# Mutating a nanobody against a LigA-related protein

A tyrosine on one of the target's helices lay at the center of this site, touched by all three CDR loops of the starting nanobody. The target was a DNA ligase LigA-related protein from Heyndrickxia sporothermodurans.

Target sequence: MKSPDEIKTLIKRRRRQLTVHSFGYYRLNDNIIDDHTFDKWSNELVQLQQEYPELAKQVELHEYFESFDGSTGFDLPTHLPWVADVWYKLKRYMKEEV

Starting nanobody: EVQLVESGGGLVQAGGSLRLSCAASGRVEALVYVGWFRQAPGKERTFVARIKWHLGSTYYADSVKGRFTISRDNAKNTVYLQMNSLKPEDTAIYYCAASLTFSSDDNYNYWGQGTQVTVSS

Computed backbone of the complex, before any changes:
Amino acid sequence: MKSPDEIKTLIKRRRRQLTVHSFGYYRLNDNIIDDHTFDKWSNELVQLQQEYPELAKQVELHEYFESFDGSTGFDLPTHLPWVADVWYKLKRYMKEEV
Amino acid sequence: EVQLVESGGGLVQAGGSLRLSCAASGRVEALVYVGWFRQAPGKERTFVARIKWHLGSTYYADSVKGRFTISRDNAKNTVYLQMNSLKPEDTAIYYCAASLTFSSDDNYNYWGQGTQVTVSS
């Protein structure tokens, strides 16, 4: 059984992951993860937010994700300054590991 | 809030060719997949081909690989299905479908009304 802090950490991770990878696809026409992985993360986040709504309110980006139902990533907050920085760091890291 | 309009269906002899068009309008920048499905009388709708809207990568059902080509005209927001070496078993209503999610297998969000393709021997 996961603690409340573990649940909040997972919600935070999924929100950030979906935002960063949506930036790559919609702004740059590029992917670094496969579609199955994105879809899995999207569905997990929807489930977590439905199961733990009070914990989800305490996690960053809530104002952008409170209505998120997994139907699209197009409206996610890809404009936030840190998103591009994380994308390019991940892109470089993935290249170096290959 | 994506609309899809198919055209280009018709009657064709076996071994012939036909090109289907799917014009997309509305919120096209949010598209992830656009594809074609077909349904023969009395049968379930089955996947034919799809293209990833912004990346252009394609995927085909085994039954049409090498005969059908899906492509996109970015300026017209139109997806094409070039169907060559047509067989009587290709006879079906062909539907254009579009998805806003990265899950593209079975749950497409938007559908056209379909266009009939009939292949005679």
């Amino acid at each position: 059984m996961k603690s409340p802090d573990e649940i909040k950490t997972l919600i935070k991770r999924r929100r950030r992951q979906l935002t960063v990878h949506s930036f790559g696809y919609y702004r740059l026409n590029d992917n670094i993860i496969d579609d199955h992985t994105f879809d899995k993360w999207s569905n997990e986040l929807v489930q977590l937010q439905q199961e733990y709504p009070e914990l989800a309110k305490q996690v960053e980006l809530h104002e952008y994700f409170e209505s998120f139902d997994g139907s699209t990533g197009f409206d996610l907050p890809t404009h936030l300054p840190w998103v591009a920085d994380v994308w390019y760091k991940l892109k470089r890291y993935m290249k170096e590991e290959v | 809030e994506v609309q899809l309009v198919e055209s280009g269906g018709g009657l064709v002899q076996a071994g012939g060719s036909l090109r289907l068009s799917c014009a997309a309008s509305g919120r096209v920048e949010a598209l992830v997949y656009v594809g074609w499905f077909r349904q023969a009388p009395g049968k379930e709708r089955t996947f034919v081909a799809r293209i990833k809207w912004h990346l252009g990568s394609t995927y085909y059902a085994d039954s049409v690989k090498g005969r059908f080509t899906i492509s996109r005209d970015n300026a017209k927001n139109t997806v094409y299905l070039q169907m060559n070496s047509l067989k009587p078993e290709d006879t079906a209503i062909y539907y254009c479908a579009a998805s806003l999610t990265f899950s593209s297998d079975d749950n497409y969000n938007y559908w056209g009304q379909g266009t009939q393709v009939t292949v005679s021997s």

The structures and each mutation's effect on binding were computed, not measured. Numbering is sequential along each chain, not by an antibody scheme.

That tyrosine was target Tyr25. Around it, the binder's CDR1 reached target Asp35, Phe74 and Asp75, CDR2 met Asn29, Asn31 and Asp35, and CDR3 rested on Asp35, Phe38 and Ser71. Each trial began from the best design so far.

## Trial 1: F102Y

F102Y in CDR3 was predicted to destabilize the complex severely. Binder Phe102 had nestled against target Tyr25, Asp35 and Phe38, whereas the variant could not be placed reliably. Tyrosine adds only a hydroxyl, so a polar group at the ring's tip may have fitted badly here.

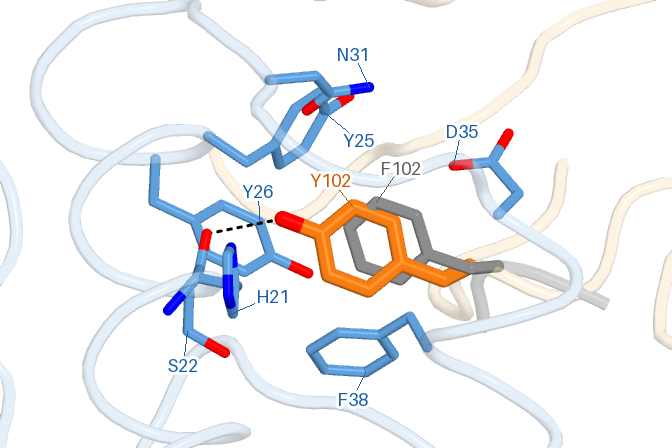
F102Y, with the old side chain in gray, the new one in orange and target residues, including Tyr25, Asp35 and Phe38, in blue. Here and below, any dashes link polar atoms that lie close in one sampled model; only those that persist from model to model count as bonds in the text.

## Trial 2: L100F and F102Y

Pairing L100F with F102Y gave a far poorer predicted binder. In CDR3, Leu100 had only grazed target Tyr26, Ser71 and Thr72, and the double mutant had no dependable binding mode. Since F102Y alone had done similar damage, this showed only that L100F did not rescue it.

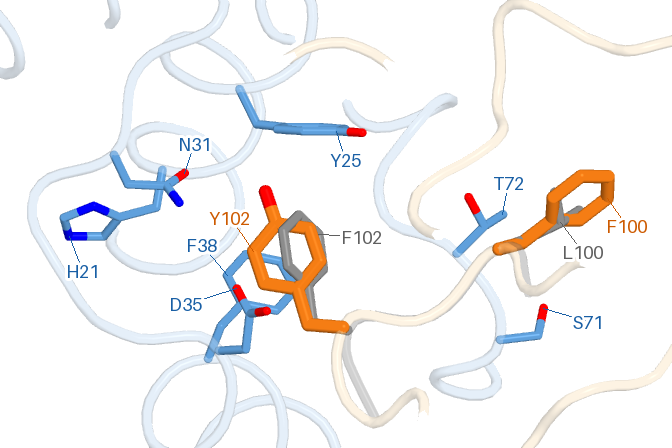
L100F and F102Y near target Tyr25, Phe38, Ser71 and Thr72.

## Trial 3: A30L

The calculation strongly disfavored A30L in CDR1. The methyl group of binder Ala30 had sat against target Phe74, but with leucine no convincing complex emerged. The larger, branched side chain may have crowded a close contact.

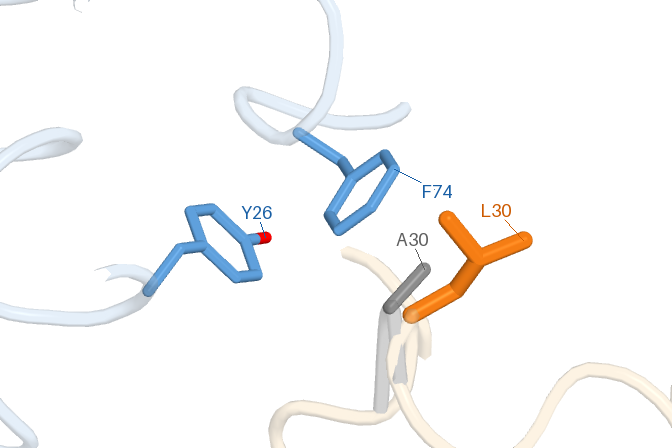
A30L beside target Tyr26 and Phe74.

## Trial 4: A30S and S103R

Together, A30S and S103R were predicted to be deleterious. Binder Ser30 kept alanine's contact with target Phe74. In CDR3, Arg103 formed a salt bridge with target Asp39, which serine had hardly reached. These contacts did not explain the loss, but they showed that a variant can gain a salt bridge and still fall behind.

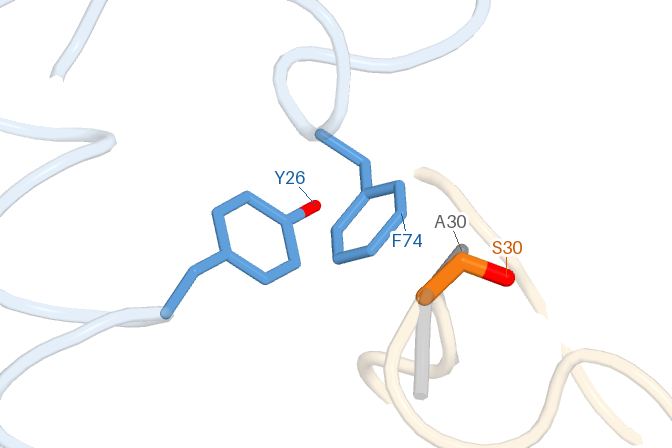
A30S beside target Tyr26 and Phe74.

## Trial 5: H54R

H54R in CDR2 was predicted to stabilize the complex and was carried forward. Binder His54 had lain against target Tyr25 and Asn29, with its backbone hydrogen-bonded to Tyr25. Arginine kept all that, added packing against Tyr26, and hydrogen-bonded to the Tyr26 backbone and to Asn29. Its long reach and donor-rich guanidinium group probably suited this polar edge, where helix gives way to loop.

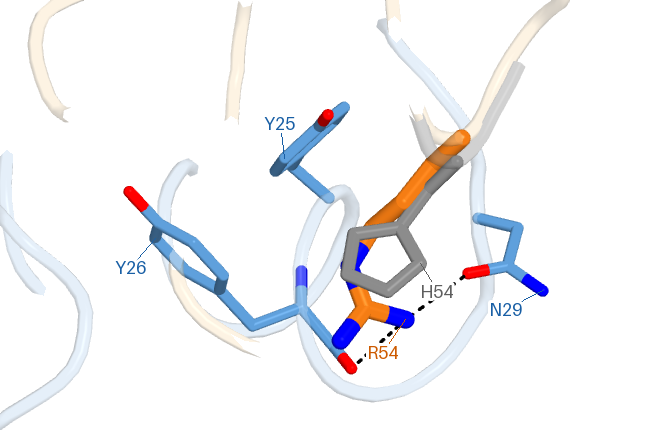
H54R with target Tyr25, Tyr26 and Asn29.

## Trial 6: R54M

R54M produced a much poorer predicted binder than the best design so far. Methionine still touched target Tyr25 and Asn29 but lost the Tyr26 packing and arginine's side-chain hydrogen bonds. A long, flexible chain without donors was apparently not enough.

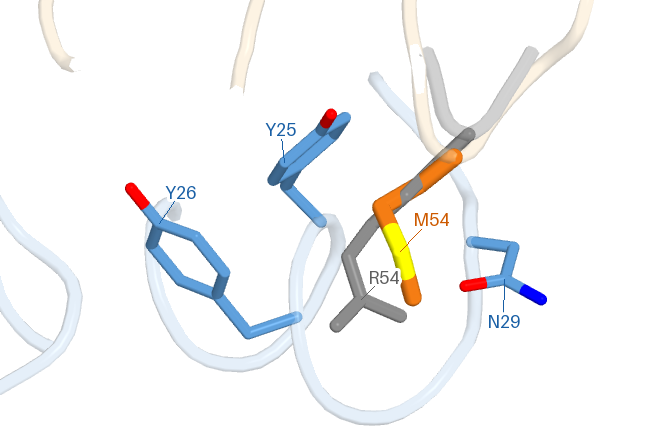
R54M with target Tyr25, Tyr26 and Asn29.

## Trial 7: Y33Q and S103P

The combination of Y33Q and S103P was heavily disfavored by the calculation. In CDR1, Tyr33 had leaned on target Asp35 and hydrogen-bonded to it, while binder Ser103 had skimmed Asp39. The variant's placement was uncertain. Either losing the ring or constraining CDR3 with proline could have been responsible.

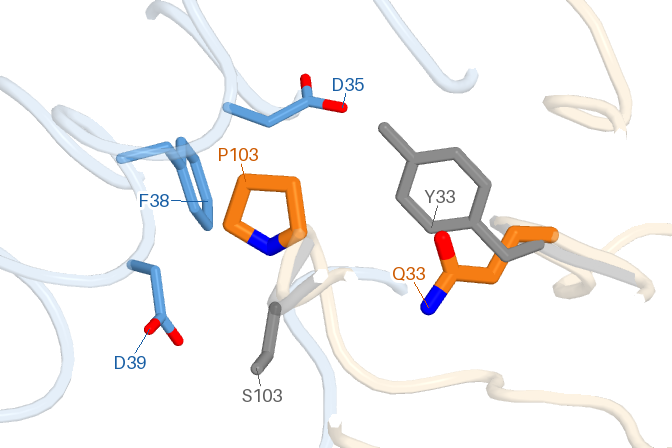
Y33Q and S103P, overlaid on the earlier design's pose, near target Asp35, Phe38 and Asp39.

## Trial 8: V32F and K52A

V32F with K52A was predicted to be highly deleterious. Val32 in CDR1 and Lys52 in CDR2 had both flanked target Tyr25, and the lysine had formed a salt bridge with Asp35. No trustworthy pose remained, perhaps because of crowding at Tyr25, the missing positive charge, or both.

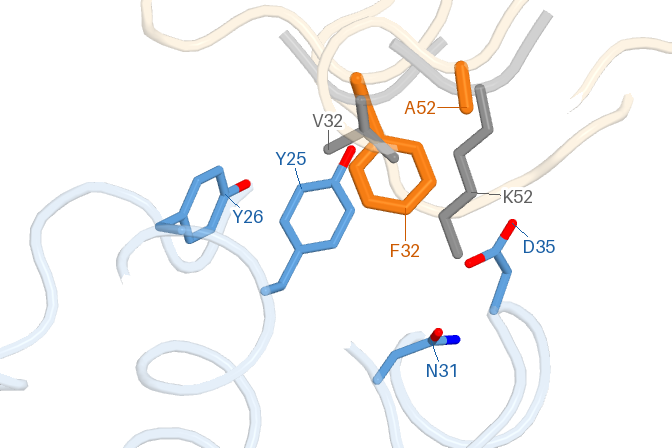
V32F and K52A around target Tyr25, Tyr26, Asn31 and Asp35.

## Trial 9: S103A

S103A was predicted to be neutral and was not kept. Like serine, alanine only brushed target Asp39, suggesting that the binder's hydroxyl contributed little in this design.

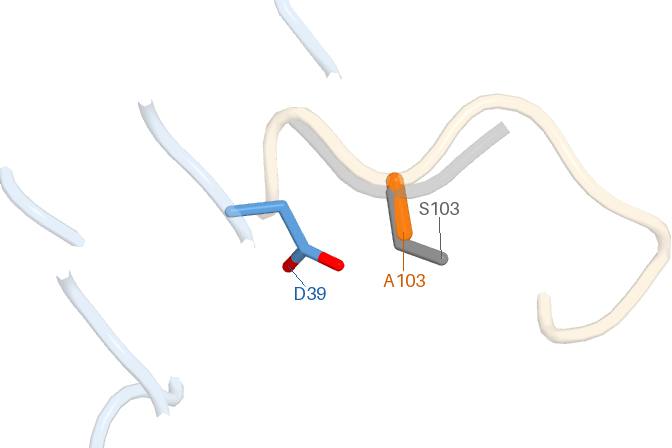
S103A next to target Asp39.

## Trial 10: Y33N and L100F

Introducing Y33N and L100F yielded a poorer predicted binder. Binder Asn33 lost tyrosine's hold on target Asp35 and found no lasting replacement. Phe100 rested on target Thr72, as Leu100 did by this stage. The lost Asp35 contact was a plausible cause, although the mutations were not separated.

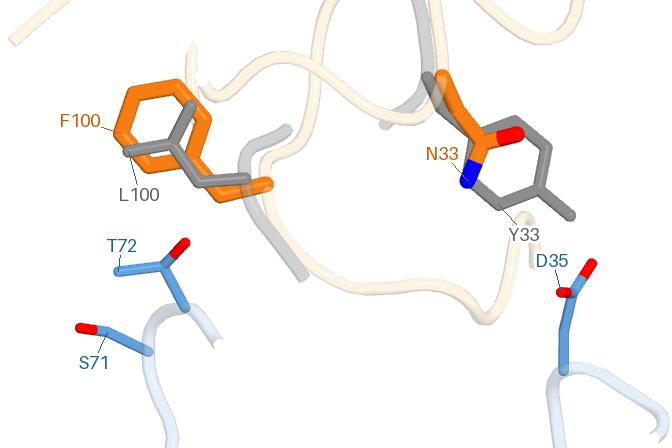
Y33N and L100F with target Asp35, Ser71 and Thr72.

## Trial 11: L31M and Y33H

L31M and Y33H, both in CDR1, were predicted to destabilize the complex greatly. Met31 preserved the main-chain hydrogen bond to target Tyr25. His33 still hydrogen-bonded to Asp35 but no longer packed against it, and binder Ser103 settled onto target Asp39. Such modest shifts did not readily account for so large a drop.

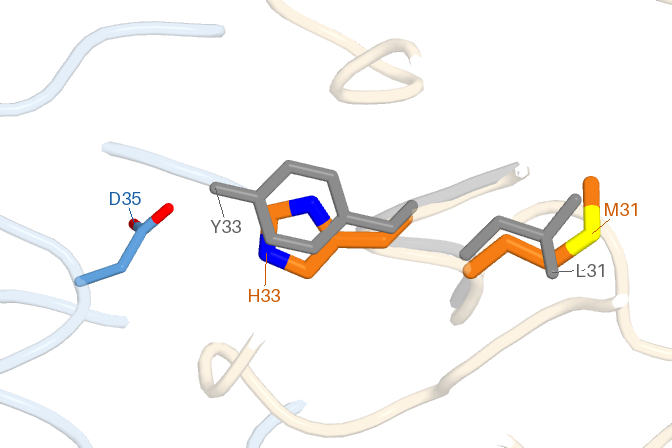
L31M and Y33H with target Asp35.

## Trial 12: R54D and L100F

R54D plus L100F was strongly disfavored by the calculation. Binder Arg54 had engaged target Tyr25, Tyr26 and Asn29, and Leu100 had touched Thr72, but the variant had no clear orientation. Aspartate is short and cannot donate arginine's hydrogen bonds, a likely liability, though L100F may also have contributed.

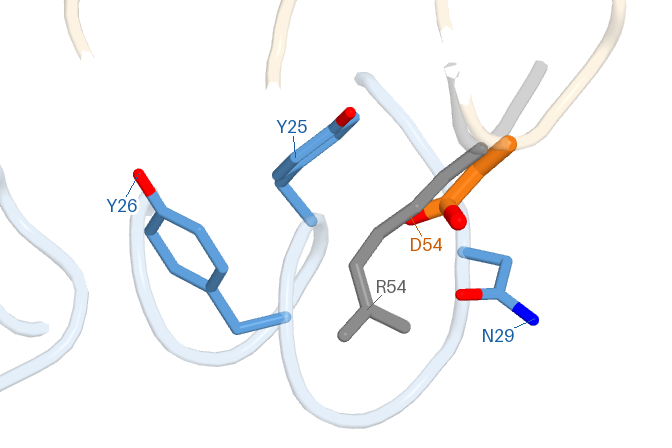
R54D, overlaid on the earlier design's pose, near target Tyr25, Tyr26 and Asn29.

## Trial 13: L55F

With L55F in CDR2, the nanobody became a far poorer predicted binder. Leu55 had fitted against target Tyr25 and the loop of Asn29, Asp30 and Asn31. The mutant could not be positioned with confidence, suggesting that a broad, flat ring matched this surface less well.

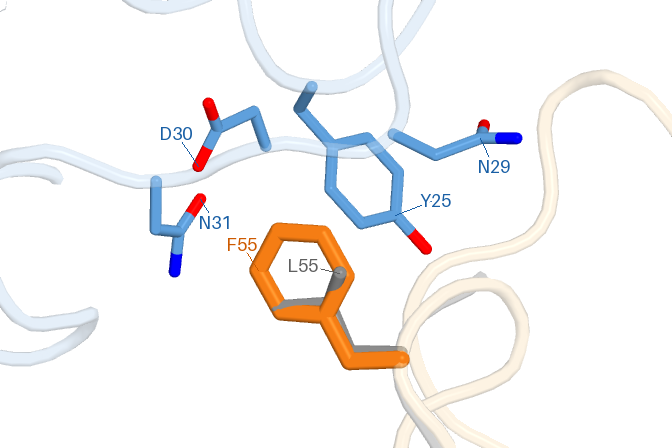
L55F against target Tyr25, Asn29, Asp30 and Asn31.

## Trial 14: K52L and R54M

A large destabilization was predicted for K52L with R54M. These CDR2 mutations removed the groups that had paired with target Asp35 and hydrogen-bonded to Tyr26 and Asn29, and the modelled complex was unreliable. R54M was already costly alone, so the effect of K52L remained unclear.

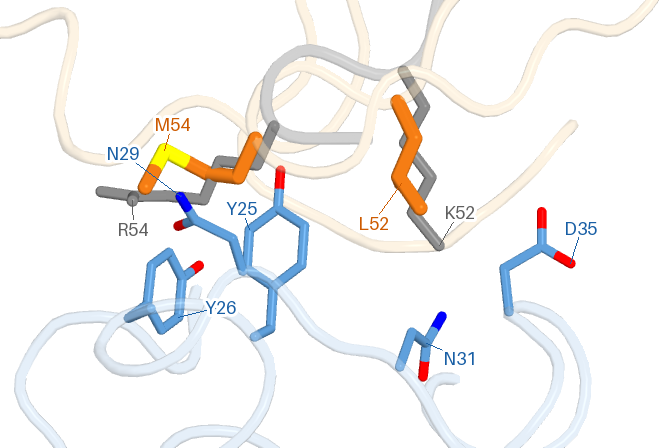
K52L and R54M near target Tyr25, Tyr26, Asn29 and Asp35.

## Trial 15: A30L

A30L, now alongside binder Arg54, was predicted to be deleterious. Leucine kept alanine's contact with target Phe74, and binder Ser103 gained one with Asp39. However, binder Arg27 lost its salt bridge to Asp75, and Leu100 came away from Thr72. Accommodating the extra bulk seemed to disturb neighboring interactions.

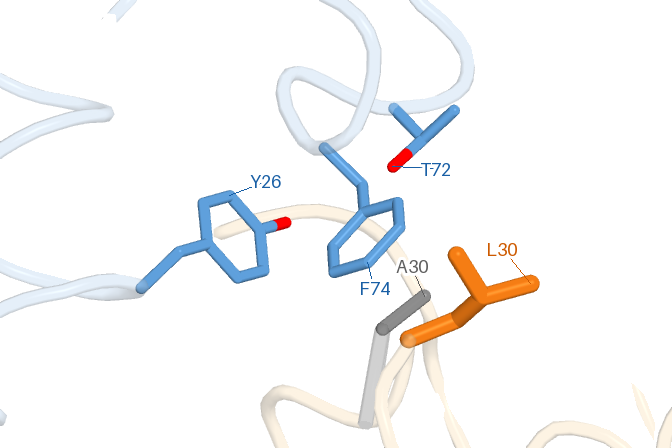
A30L with target Tyr26, Thr72 and Phe74.

## Trial 16: Y33S

The calculation sharply disfavored Y33S. Serine lost tyrosine's contact with target Asp35, and CDR2 loosened too: Lys52 stopped packing against target Tyr25, Arg54 lost its backbone hydrogen bond to it, and Leu55 left Asn31. A new backbone hydrogen bond from binder Ser103 to Asp39 did not compensate. In this design, Tyr33 may have helped brace the adjacent loop.

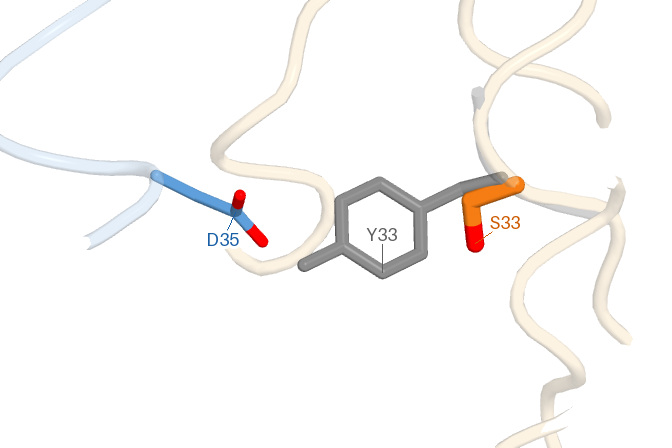
Y33S next to target Asp35.

## Trial 17: S57T and T101R

S57T and T101R were jointly predicted to be beneficial, and both were kept. Position 57 in CDR2 made no persistent target contact before or after. In CDR3, Arg101 retained threonine's packing against target Ser71 and added a salt bridge to Asp39. That charge pairing was a plausible explanation, but an indirect effect of Thr57 could not be excluded.

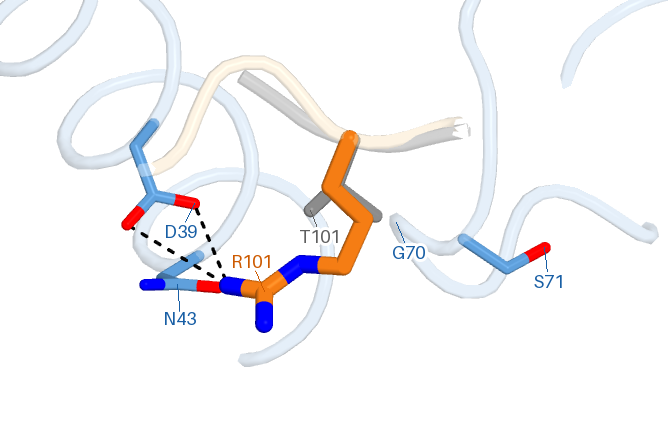
T101R among target Asp39, Asn43, Gly70 and Ser71.

## Trial 18: L100S

L100S was predicted to destabilize the complex. Binder Leu100 had rested on target Thr72, whereas serine made only glancing contact with Tyr26, Ser71 and Thr72. The lost nonpolar packing apparently outweighed a new hydrogen bond from the backbone of binder Ala30 to Tyr26.

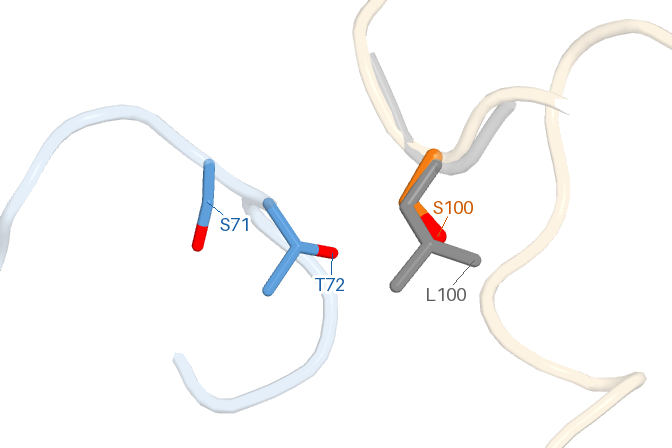
L100S beside target Ser71 and Thr72.

## Trial 19: Y33N and F102W

Y33N with F102W gave a better predicted binder, and both mutations were retained. Binder Asn33 again gave up target Asp35. Trp102 kept phenylalanine's packing against Tyr25, Asp35 and Phe38, extended it to His21 and Asn31, and exchanged packing against Tyr26 for a hydrogen bond. The backbones of binder Trp102 and Ser103 hydrogen-bonded to target Asp39, and Arg101 now lay against it.

In return, binder Leu31 and Arg54 lost their backbone hydrogen bonds to Tyr25, and Lys52 lost its hydrogen bond to Asn31. The broad indole may have outweighed these losses, or the smaller Asn33 may have made room for it. Neither mutation was tested alone.

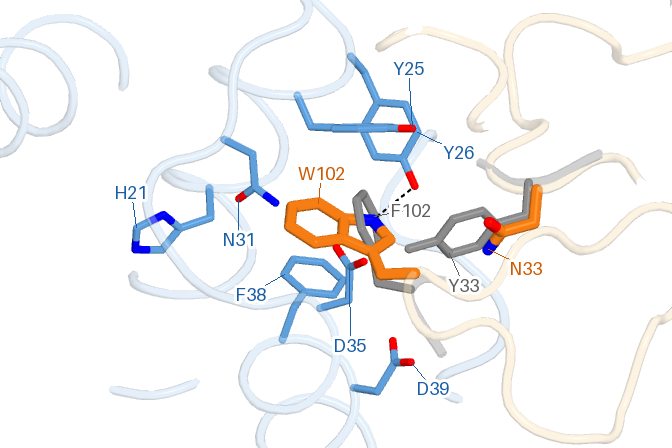
Y33N and F102W with target His21, Tyr25, Tyr26, Asp35, Phe38 and Asp39.

## The resulting design

The best design overall carried Y33N, H54R, S57T, T101R and F102W. It was a far better predicted binder than the starting nanobody, with a confidently modelled interface.

Final sequence: EVQLVESGGGLVQAGGSLRLSCAASGRVEALVNVGWFRQAPGKERTFVARIKWRLGTTYYADSVKGRFTISRDNAKNTVYLQMNSLKPEDTAIYYCAASLRWSSDDNYNYWGQGTQVTVSS

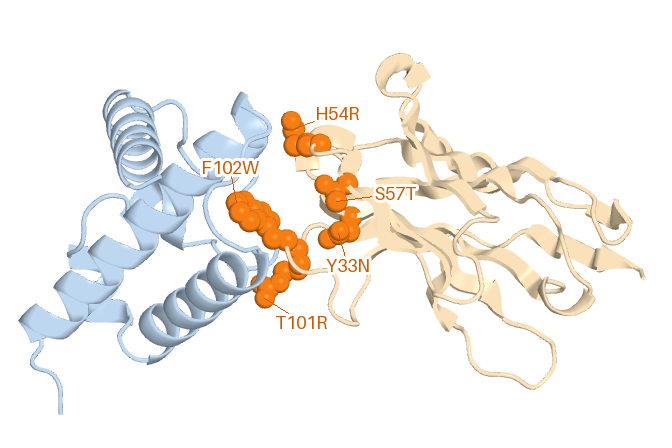
The whole final complex, with the target in pale blue, the binder in pale orange and side chains changed from the start as orange spheres.

## What this target wants from a binder

The predictions favored surrounding target Tyr25 with well-fitting side chains: valine at binder position 32, leucine at 55 and an aromatic ring at 102, best as tryptophan paired with Asn33. At 54 they favored arginine, which could both pack and donate hydrogen bonds around target Tyr26 and Asn29. This was the only gain traced to a single mutation.

The favored design also met the target's aspartates with positive charges: binder Arg27 with Asp75, Lys52 with Asp35 and Arg101 with Asp39. Along the neighboring target loop, the calculation preferred a small Ala30 against Phe74 and a nonpolar Leu100 against Thr72.

The predictions argued against extra bulk at binder positions 30 and 55, tyrosine at 102, serine at 100 and replacing Arg54. Context mattered too: every variant lacking Tyr33 was disfavored except the one with Trp102, so those positions are best considered together.